The target was archaeal prefoldin subunit beta: MAHMEKDTEDKLSQLQLVEQNLQSFLLQKQNLQMQLMEVESALTEIDKTENAYRIIGSLMVAARKDELKKELKSKQEMLNMRINSVEKQEDKLREKASKMQSEVLEQMKGK

The starting nanobody was: EVQLVESGGGLVQAGGSLRLSCAASGFTVRLNKMYWYRQAPGKQRVVVASITIGGATDYSNSVKGRFTISRDNAKNTVYLQMNSLKPEDTAVYYCARRDDSTIFDNAHWGQGTQVTVSS

Predicted structure:
């Protein structure tokens, strides 16, 4: 049936779009993971030092440890939330891809 | 190379407790959502617990309140504390992480550890 062949071709095209979207999310997640590692490293080290500093443009200026620690924890929470959001979108796309693959394979068996 | 090695399974009487461990290598547990699956005899492998990168946990209804997933990021290890065990919990337990090399819903698995709960 010509309608089934077009439907199969549409699903294969959608799988390519899913792949492109997943690649974009994976790159975004890697960037967020790098930022999270930096924040967590800073949080670990800030308790070990007597002095804390902030970079403003090209300048290094003294900062209050407790204020900097609060900013780092807030950044950590935001990064965790953004990564969780990306992971949820990845889960949905992979589930969609698995369902479409199963449908394509069943249609090919019926031919 | 991603490797996951589960341990801590065994034979226990109903009502008892076990703690499973999953030693991971080839990736960082802190930066990945981690899962525990189980496969009972003759059944499909199903998720029982997960822990997100941010530390949020989720459980299947059959184990909620009895099982606790946790991690030790310094040891790159995931744990499953299983309390109030029932014969229905008898299964091979697998530690898992998503397989990012495919666009499909799939996972990297360990070899599993057998848990047997006698009545």
């Amino acid at each position: 049936m010509a309608h089934m062949e077009k439907d199969t071709e549409d699903k294969l095209s959608q799988l390519q779009l899913v792949e492109q979207n997943l690649q974009s999310f994976l790159l975004q997640k890697q960037n967020l993971q790098m930022q999270l590692m930096e924040v967590e490293s800073a949080l670990t080290e800030i308790d070990k030092t007597e002095n804390a500093y902030r970079i403003i443009g090209s300048l290094m200026v003294a900062a209050r440890k407790d204020e900097l620690k609060k900013e780092l924890k807030s950044k950590q929470e935001m990064l965790n939330m953004r990564i969780n959001s990306v992971e949820k979108q990845e889960d949905k796309l992979r589930e969609k891809a698995s369902k479409m693959q199963s449908e394509v394979l069943e249609q090919m068996k019926g031919k | 190379e991603v490797q996951l090695v589960e341990s801590g399974g065994g034979l226990v009487q109903a009502g008892g407790s076990l703690r499973l461990s999953c030693a991971a290598s080839g990736f960082t547990v802190r930066l990945n959502k981690m899962y525990w699956y189980r496969q009972a005899p003759g059944k499909q492998r199903v998720v029982v617990a997960s822990i997100t990168i941010g530390g949020a946990t989720d459980y299947s209804n059959s184990v909620k309140g009895r099982f606790t997933i946790s991690r030790d990021n310094a040891k790159n290890t995931v744990y499953l504390q299983m309390n109030s065990l029932k014969p229905e919990d008898t299964a091979v337990y697998y530690c898992a992480r998503r397989d990012d090399s495919t666009i499909f819903d799939n996972a990297h698995w360990g070899q599993g550890t057998q848990v047997t709960v006698s009545s």

All structures and effects described here were predicted by computation, not measured experimentally.

## Mutant 1

Three mutations were made in the binder's CDR3: R to E at position 98, D to Y at 99 and D to G at 105. The starting design, the initial reference, had no reliable binding mode from which to read contacts. Predicted affinity fell, and the mutations were dropped. The mutant's placement was also uncertain, leaving the loss unexplained.

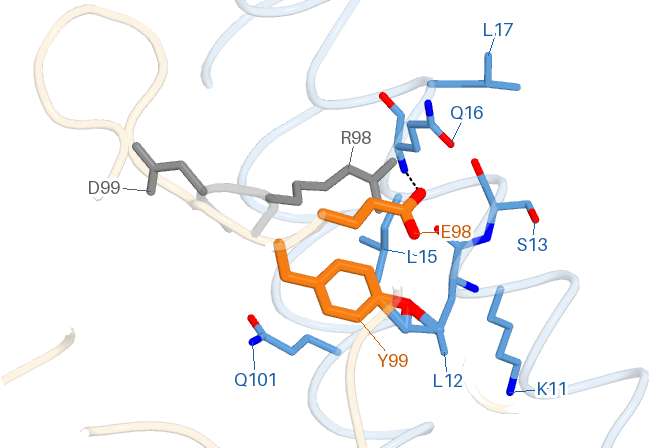
R to E at 98 and D to Y at 99 near target L15, Q16 and Q101, with the old binder overlaid on the new pose (old side chains gray, new orange, target blue). Each close-up shows one of several predicted models, with close polar atoms joined by dashes; some don't hold up in repeat predictions, and the text doesn't count them.

## Mutant 2

F to Y at position 104 and D to Y at 105 replaced residues whose partners were unknown. The pair was computed to be unfavorable and was discarded. No dependable complex emerged to suggest why.

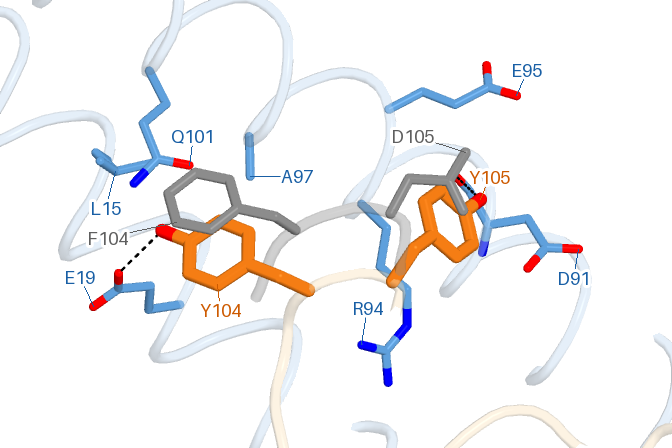
F to Y at 104 and D to Y at 105, near target E19, R94 and Q101.

## Mutant 3

K to R at position 33, T to Y at 52 and S to R at 101 altered all three loops, again without known contacts. Predicted affinity rose sharply, and this mutant became the reference.

A defined interface appeared. Binder R33 formed a salt bridge with target D91, while Y52 hydrogen-bonded to that same carboxylate and lay against target E87 and K88. Binder R101 made a backbone hydrogen bond with target Q23. A cation and an aromatic donor plausibly suited this acidic patch, though no mutation was tested alone.

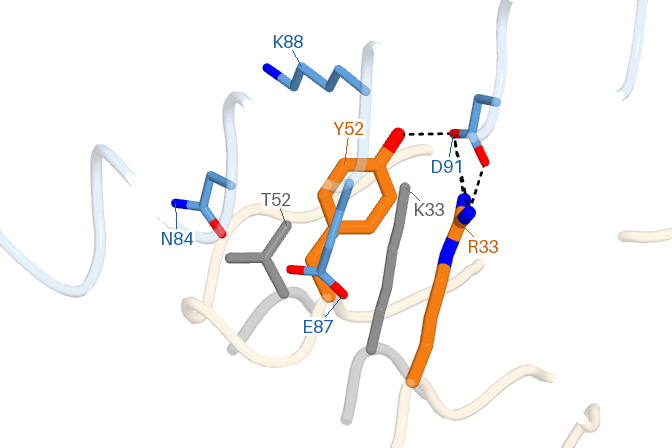
T to Y at 52 and K to R at 33, with target N84, E87, K88 and D91.

## Mutant 4

I to E at position 53 accompanied R to Y at 101. I53 had touched target K29, I83 and E87, with a backbone hydrogen bond to E87; R101 had bonded to target Q23. The mutations were predicted to impair binding severely and were rejected. The binding mode became uncertain, possibly because the new carboxylate repelled target E87.

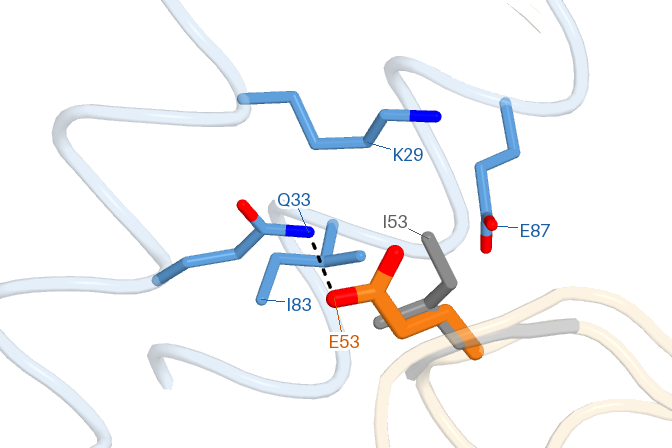
I to E at 53, with target K29, I83 and E87.

## Mutant 5

I to T at position 53 was paired with D to L at 105. I53 had rested against target K29, I83 and E87, whereas D105 had no stable partner. Predicted affinity increased, making this the reference.

T53 retained the contact with target I83 and the backbone bond to E87, and added another hydrogen bond to E87. Threonine, bearing both methyl and hydroxyl groups, probably suited this mixed surface. L105 only grazed target R94, although removing its charge may also have mattered. Backbone bonds shifted elsewhere: binder L31 and I103 gained them with target Q33 and R94, respectively, while binder G54, A56 and R101 lost those with target E87, N84 and Q23.

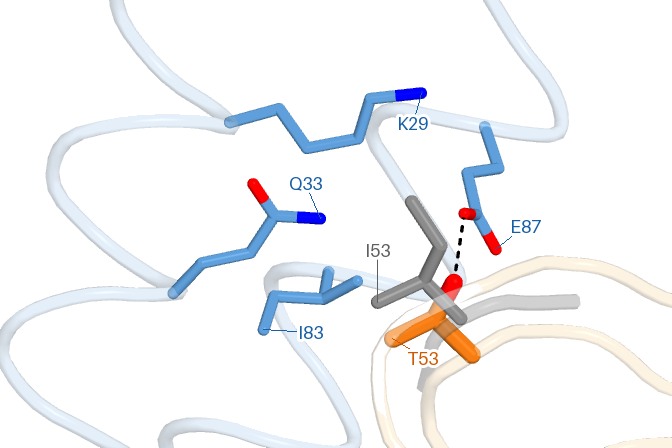
I to T at 53, with target K29, I83 and E87.

## Mutant 6

The mutations were R to N at position 33, T to F at 53 and F to S at 104. R33 had paired with target D91, T53 had engaged I83 and E87, and F104 had touched Q101. Predicted affinity fell steeply, so the reference stood. No convincing complex remained; losing the salt bridge, crowding position 53 or removing the ring at 104 could each have contributed.

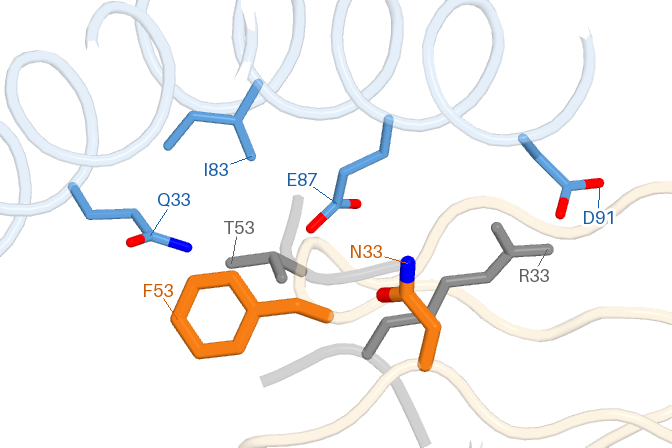
T to F at 53 and R to N at 33, with target I83, E87 and D91.

## Mutant 7

Y to N at position 52 came with L to V at 105. Y52 had covered target N84, E87 and K88 and bonded to D91; L105 had brushed target R94. The combination was computed to be strongly unfavorable and was not kept.

N52 hydrogen-bonded to target N84 and E87, still packing against the latter, and V105 leaned on target R94. However, binder T53 lost its contact with target I83, and binder L31 and G55 lost backbone bonds. New polar contacts apparently could not replace the ring's broad packing.

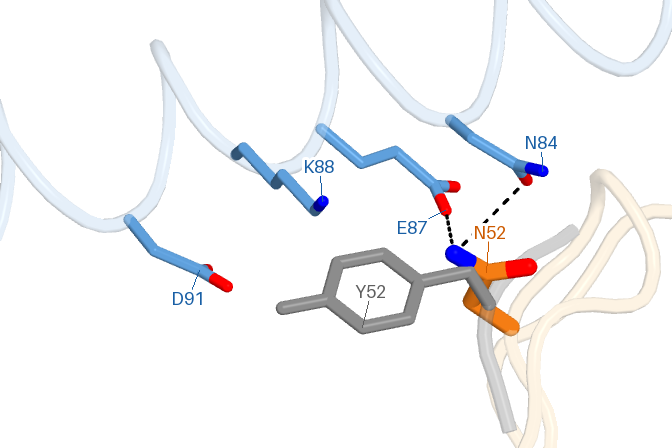
Y to N at 52, with target N84, E87, K88 and D91.

## Mutant 8

Y to A at position 52 was combined with G to R at 55. Both old residues had met target N84, Y52 by packing and G55 through a backbone bond. The pair was expected to reduce affinity greatly and was dropped. The interface became undefined, perhaps through loss of the ring or added bulk at 55.

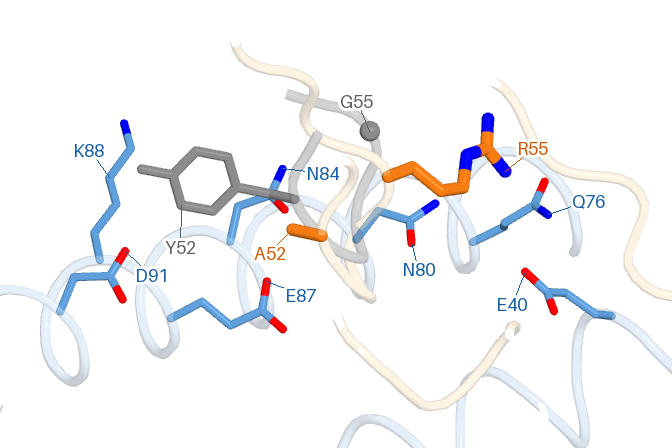
Y to A at 52 and G to R at 55, with target N80, N84 and E87.

## Mutant 9

G to Y at position 54 accompanied I to E at 103. G54 had a backbone bond to target N84; I103 had one to R94 and lay against target E19 and L22. Predicted affinity decreased markedly, and the reference was retained. The mutant could not be placed reliably. Tyrosine may have crowded the helix, while glutamate seemed ill suited to acidic and nonpolar neighbors.

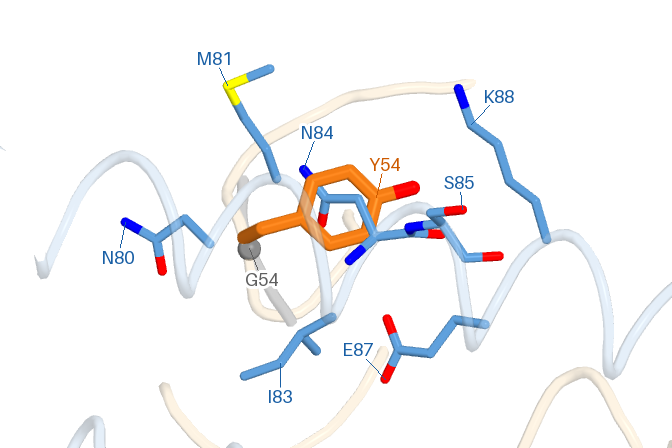
G to Y at 54, overlaid on the reference pose near target N80, I83 and N84.

## Mutant 10

This mutant carried R to F at position 30, G to E at 55 and L to D at 105. R30 had touched target L36, paired with E40 and hydrogen-bonded to N80; G55 had bonded to target N84, and L105 had skimmed R94. Binding was predicted to be much impaired, and the set was discarded. No clear pose survived. Phenylalanine's inability to reproduce arginine's polar contacts was one possible cause.

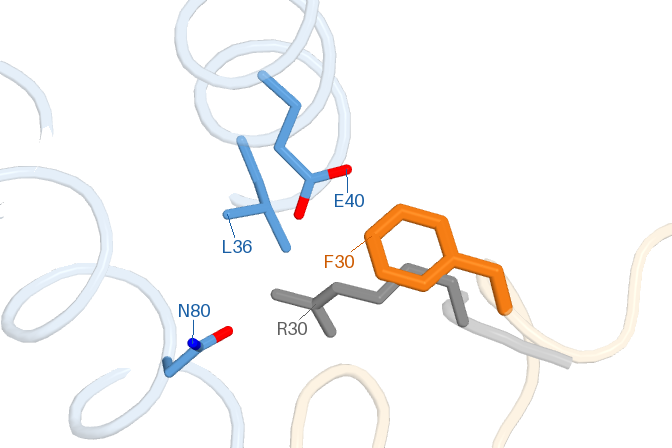
R to F at 30, with target L36, E40 and N80.

## Mutant 11

Y to D at position 52 and T to I at 53 replaced neighbors that had both contacted target E87. Predicted affinity fell far below that of the reference, which stayed. New contacts could not be assigned. Since isoleucine had earlier supported a defined complex, the likelier cause was exchanging the ring for a carboxylate near target E87 and D91.

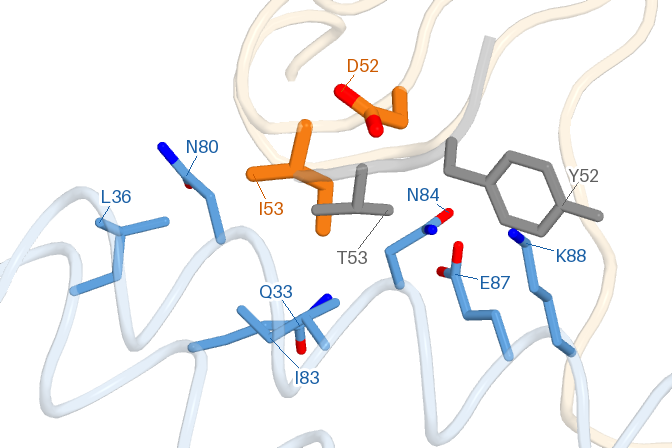
T to I at 53 and Y to D at 52, with target I83, N84 and E87.

## Mutant 12

R to V at position 101 was joined by T to Y at 102. R101 had lightly touched target Q23 and L26, and T102 had a backbone bond to target R94. Predicted affinity was essentially unchanged, and neither mutation was adopted.

V101 grazed target L26 and R94, and Y102 kept the backbone bond, which apparently did not require threonine. Binder D100 and I103 gained packing against target R94 and A97, respectively, while I103 lost its backbone bond.

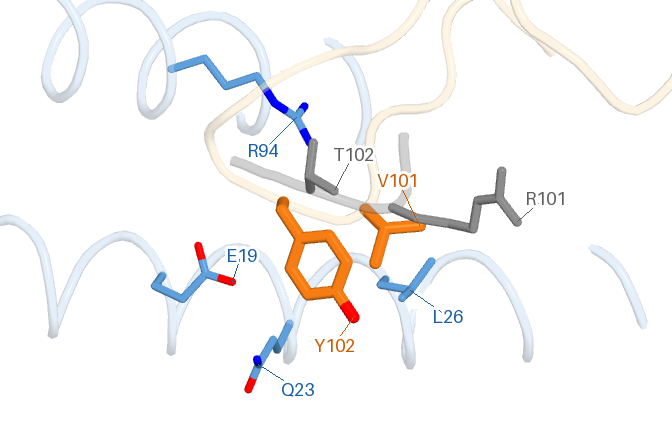
T to Y at 102 and R to V at 101, with target Q23, L26 and R94.

## Mutant 13

Y to S at position 52 and T to E at 102 replaced the ring over target N84, E87 and K88 and a backbone partner of target R94. They were computed to be highly unfavorable and were rejected. The pose was unresolved, consistent with a hydroxyl being no substitute for the ring, though the added charge may have contributed.

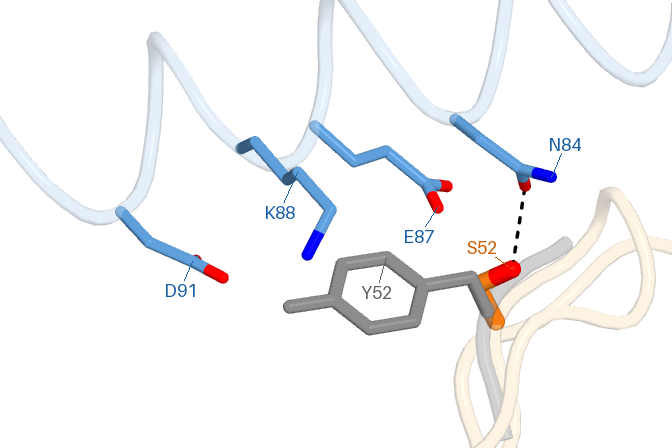
Y to S at 52, with target N84, E87, K88 and D91.

## Mutant 14

L to V at position 31 came with L to R at 105. L31 had touched target M37 and made a backbone bond with Q33; L105 had just reached target R94. Predicted affinity decreased, leaving the reference in place. V31 merely brushed target Q33, R105 found no lasting partner, and binder Y52 lost contact with target N84, although F104 gained one with A97. Valine was probably too short to reach M37.

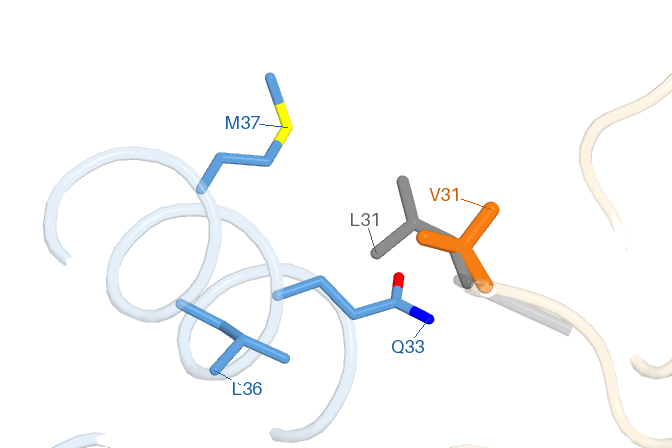
L to V at 31, with target Q33, L36 and M37.

## Mutant 15

R to H at position 33, Y to E at 52 and G to Q at 54 were made together. R33 and Y52 had shared target E87 and D91, and G54 had bonded to target N84. The set was expected to reduce affinity substantially and was abandoned. No trustworthy pose remained, plausibly because the acidic patch lost its partners and faced another carboxylate.

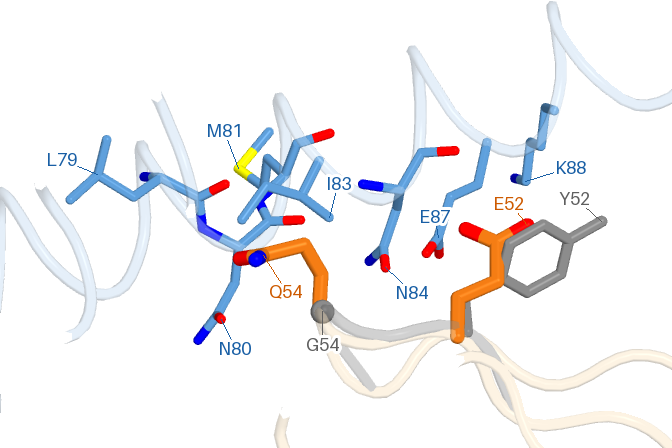
G to Q at 54 and Y to E at 52, overlaid on the reference pose near target N84, E87 and K88.

## Mutant 16

T to W at position 102 accompanied I to F at 103. Both old residues had backbone bonds to target R94, and I103 had also touched E19 and L22. Predicted affinity held about level, so the reference remained. W102 preserved its bond, while F103 kept only the packing, suggesting room for larger side chains but little benefit.

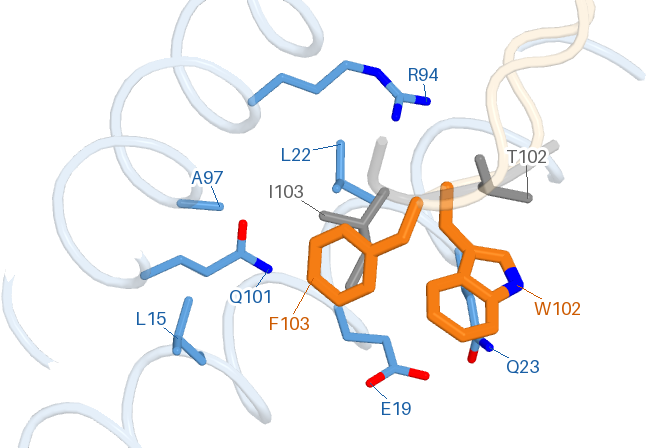
I to F at 103 and T to W at 102, with target E19, L22 and R94.

## Mutant 17

The mutations were R to W at position 30, G to H at 54 and I to M at 103. R30 had engaged target L36, E40 and N80, G54 target N84, and I103 target E19, L22 and R94. A large fall in predicted affinity ruled them out. The complex was poorly defined; the lost salt bridge or bulk at 54 seemed likelier causes than the conservative mutation at 103.

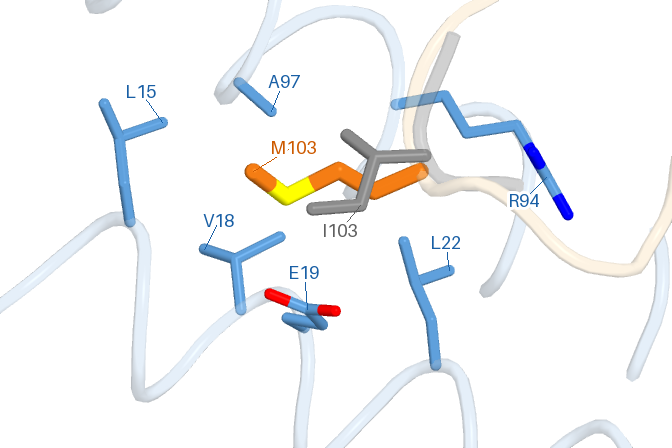
I to M at 103, with target E19, L22 and R94.

## Mutant 18

T to G at position 102 was paired with A to F at 107. T102 had a backbone bond to target R94, and A107 had no consistent partner. The pair was predicted to improve binding and was carried forward.

G102 kept the bond, and F107 made no stable target contact. Binder L31 and F104 gained packing against target Q33 and A97, respectively. However, binder Y52 lost its bond to target D91, binder G55 and I103 lost backbone bonds, and binder R98 approached the like-charged target K29. These contacts did not clearly explain the gain; a change in loop conformation was one possibility.

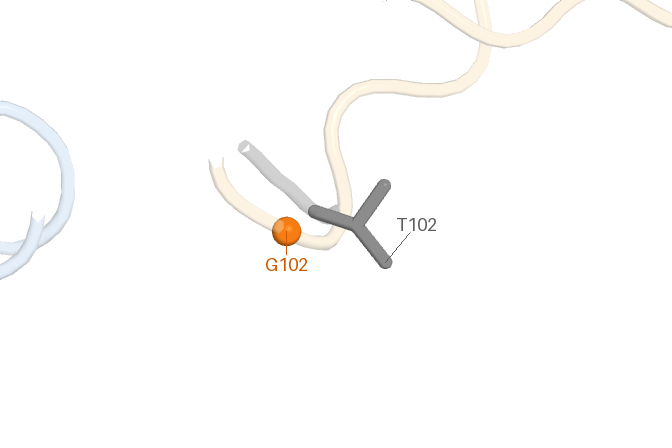
T to G at 102, with no target residue near enough to draw.

## What the predictions favored

Mutant 18 was best overall, with a confidently modelled interface and predicted affinity far above the start: EVQLVESGGGLVQAGGSLRLSCAASGFTVRLNRMYWYRQAPGKQRVVVASIYTGGATDYSNSVKGRFTISRDNAKNTVYLQMNSLKPEDTAVYYCARRDDRGIFLNFHWGQGTQVTVSS

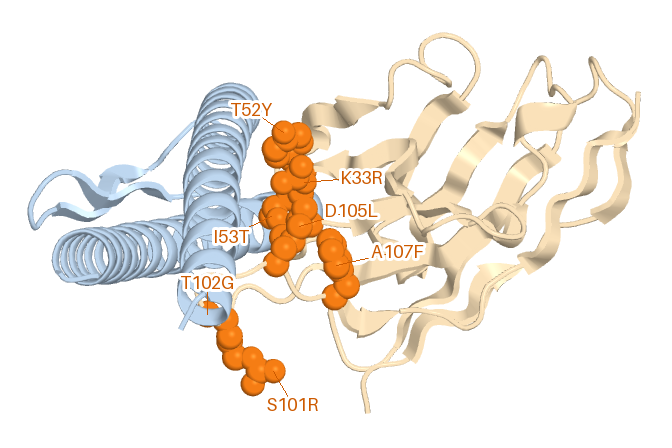
The final complex, with the target pale blue, the binder pale orange and side chains differing from the start as orange spheres.

The predictions favored a binder that complemented the target's helical face from I83 to D91: arginine at 33 to pair with D91, tyrosine at 52 to cover N84, E87 and K88, and threonine at 53 to meet both I83 and E87. The ring at 52 appeared more important than its hydrogen bond, which the best design lacked. Nearby, binder R30 supplied a cation for target E40, and L31 a nonpolar side chain long enough for M37.

In CDR3, binder R98 paired with target E90 and D91, and D100 with target K29, despite like charges nearby. Binder D100, G102 and F104 held target R94 through backbone bonds. Hydrophobic residues suited position 103, against target E19 and L22, and 104, against target A97, S98 and Q101. Binder G102 and F107 were favored as a pair, as were T53 and L105.

The models argued against removing the ring at 52, replacing the arginines at 30 and 33, enlarging the glycines at 54 and 55, or placing carboxylates beside the target's acidic residues. Each of these cautions was inferred from mutations made in combination.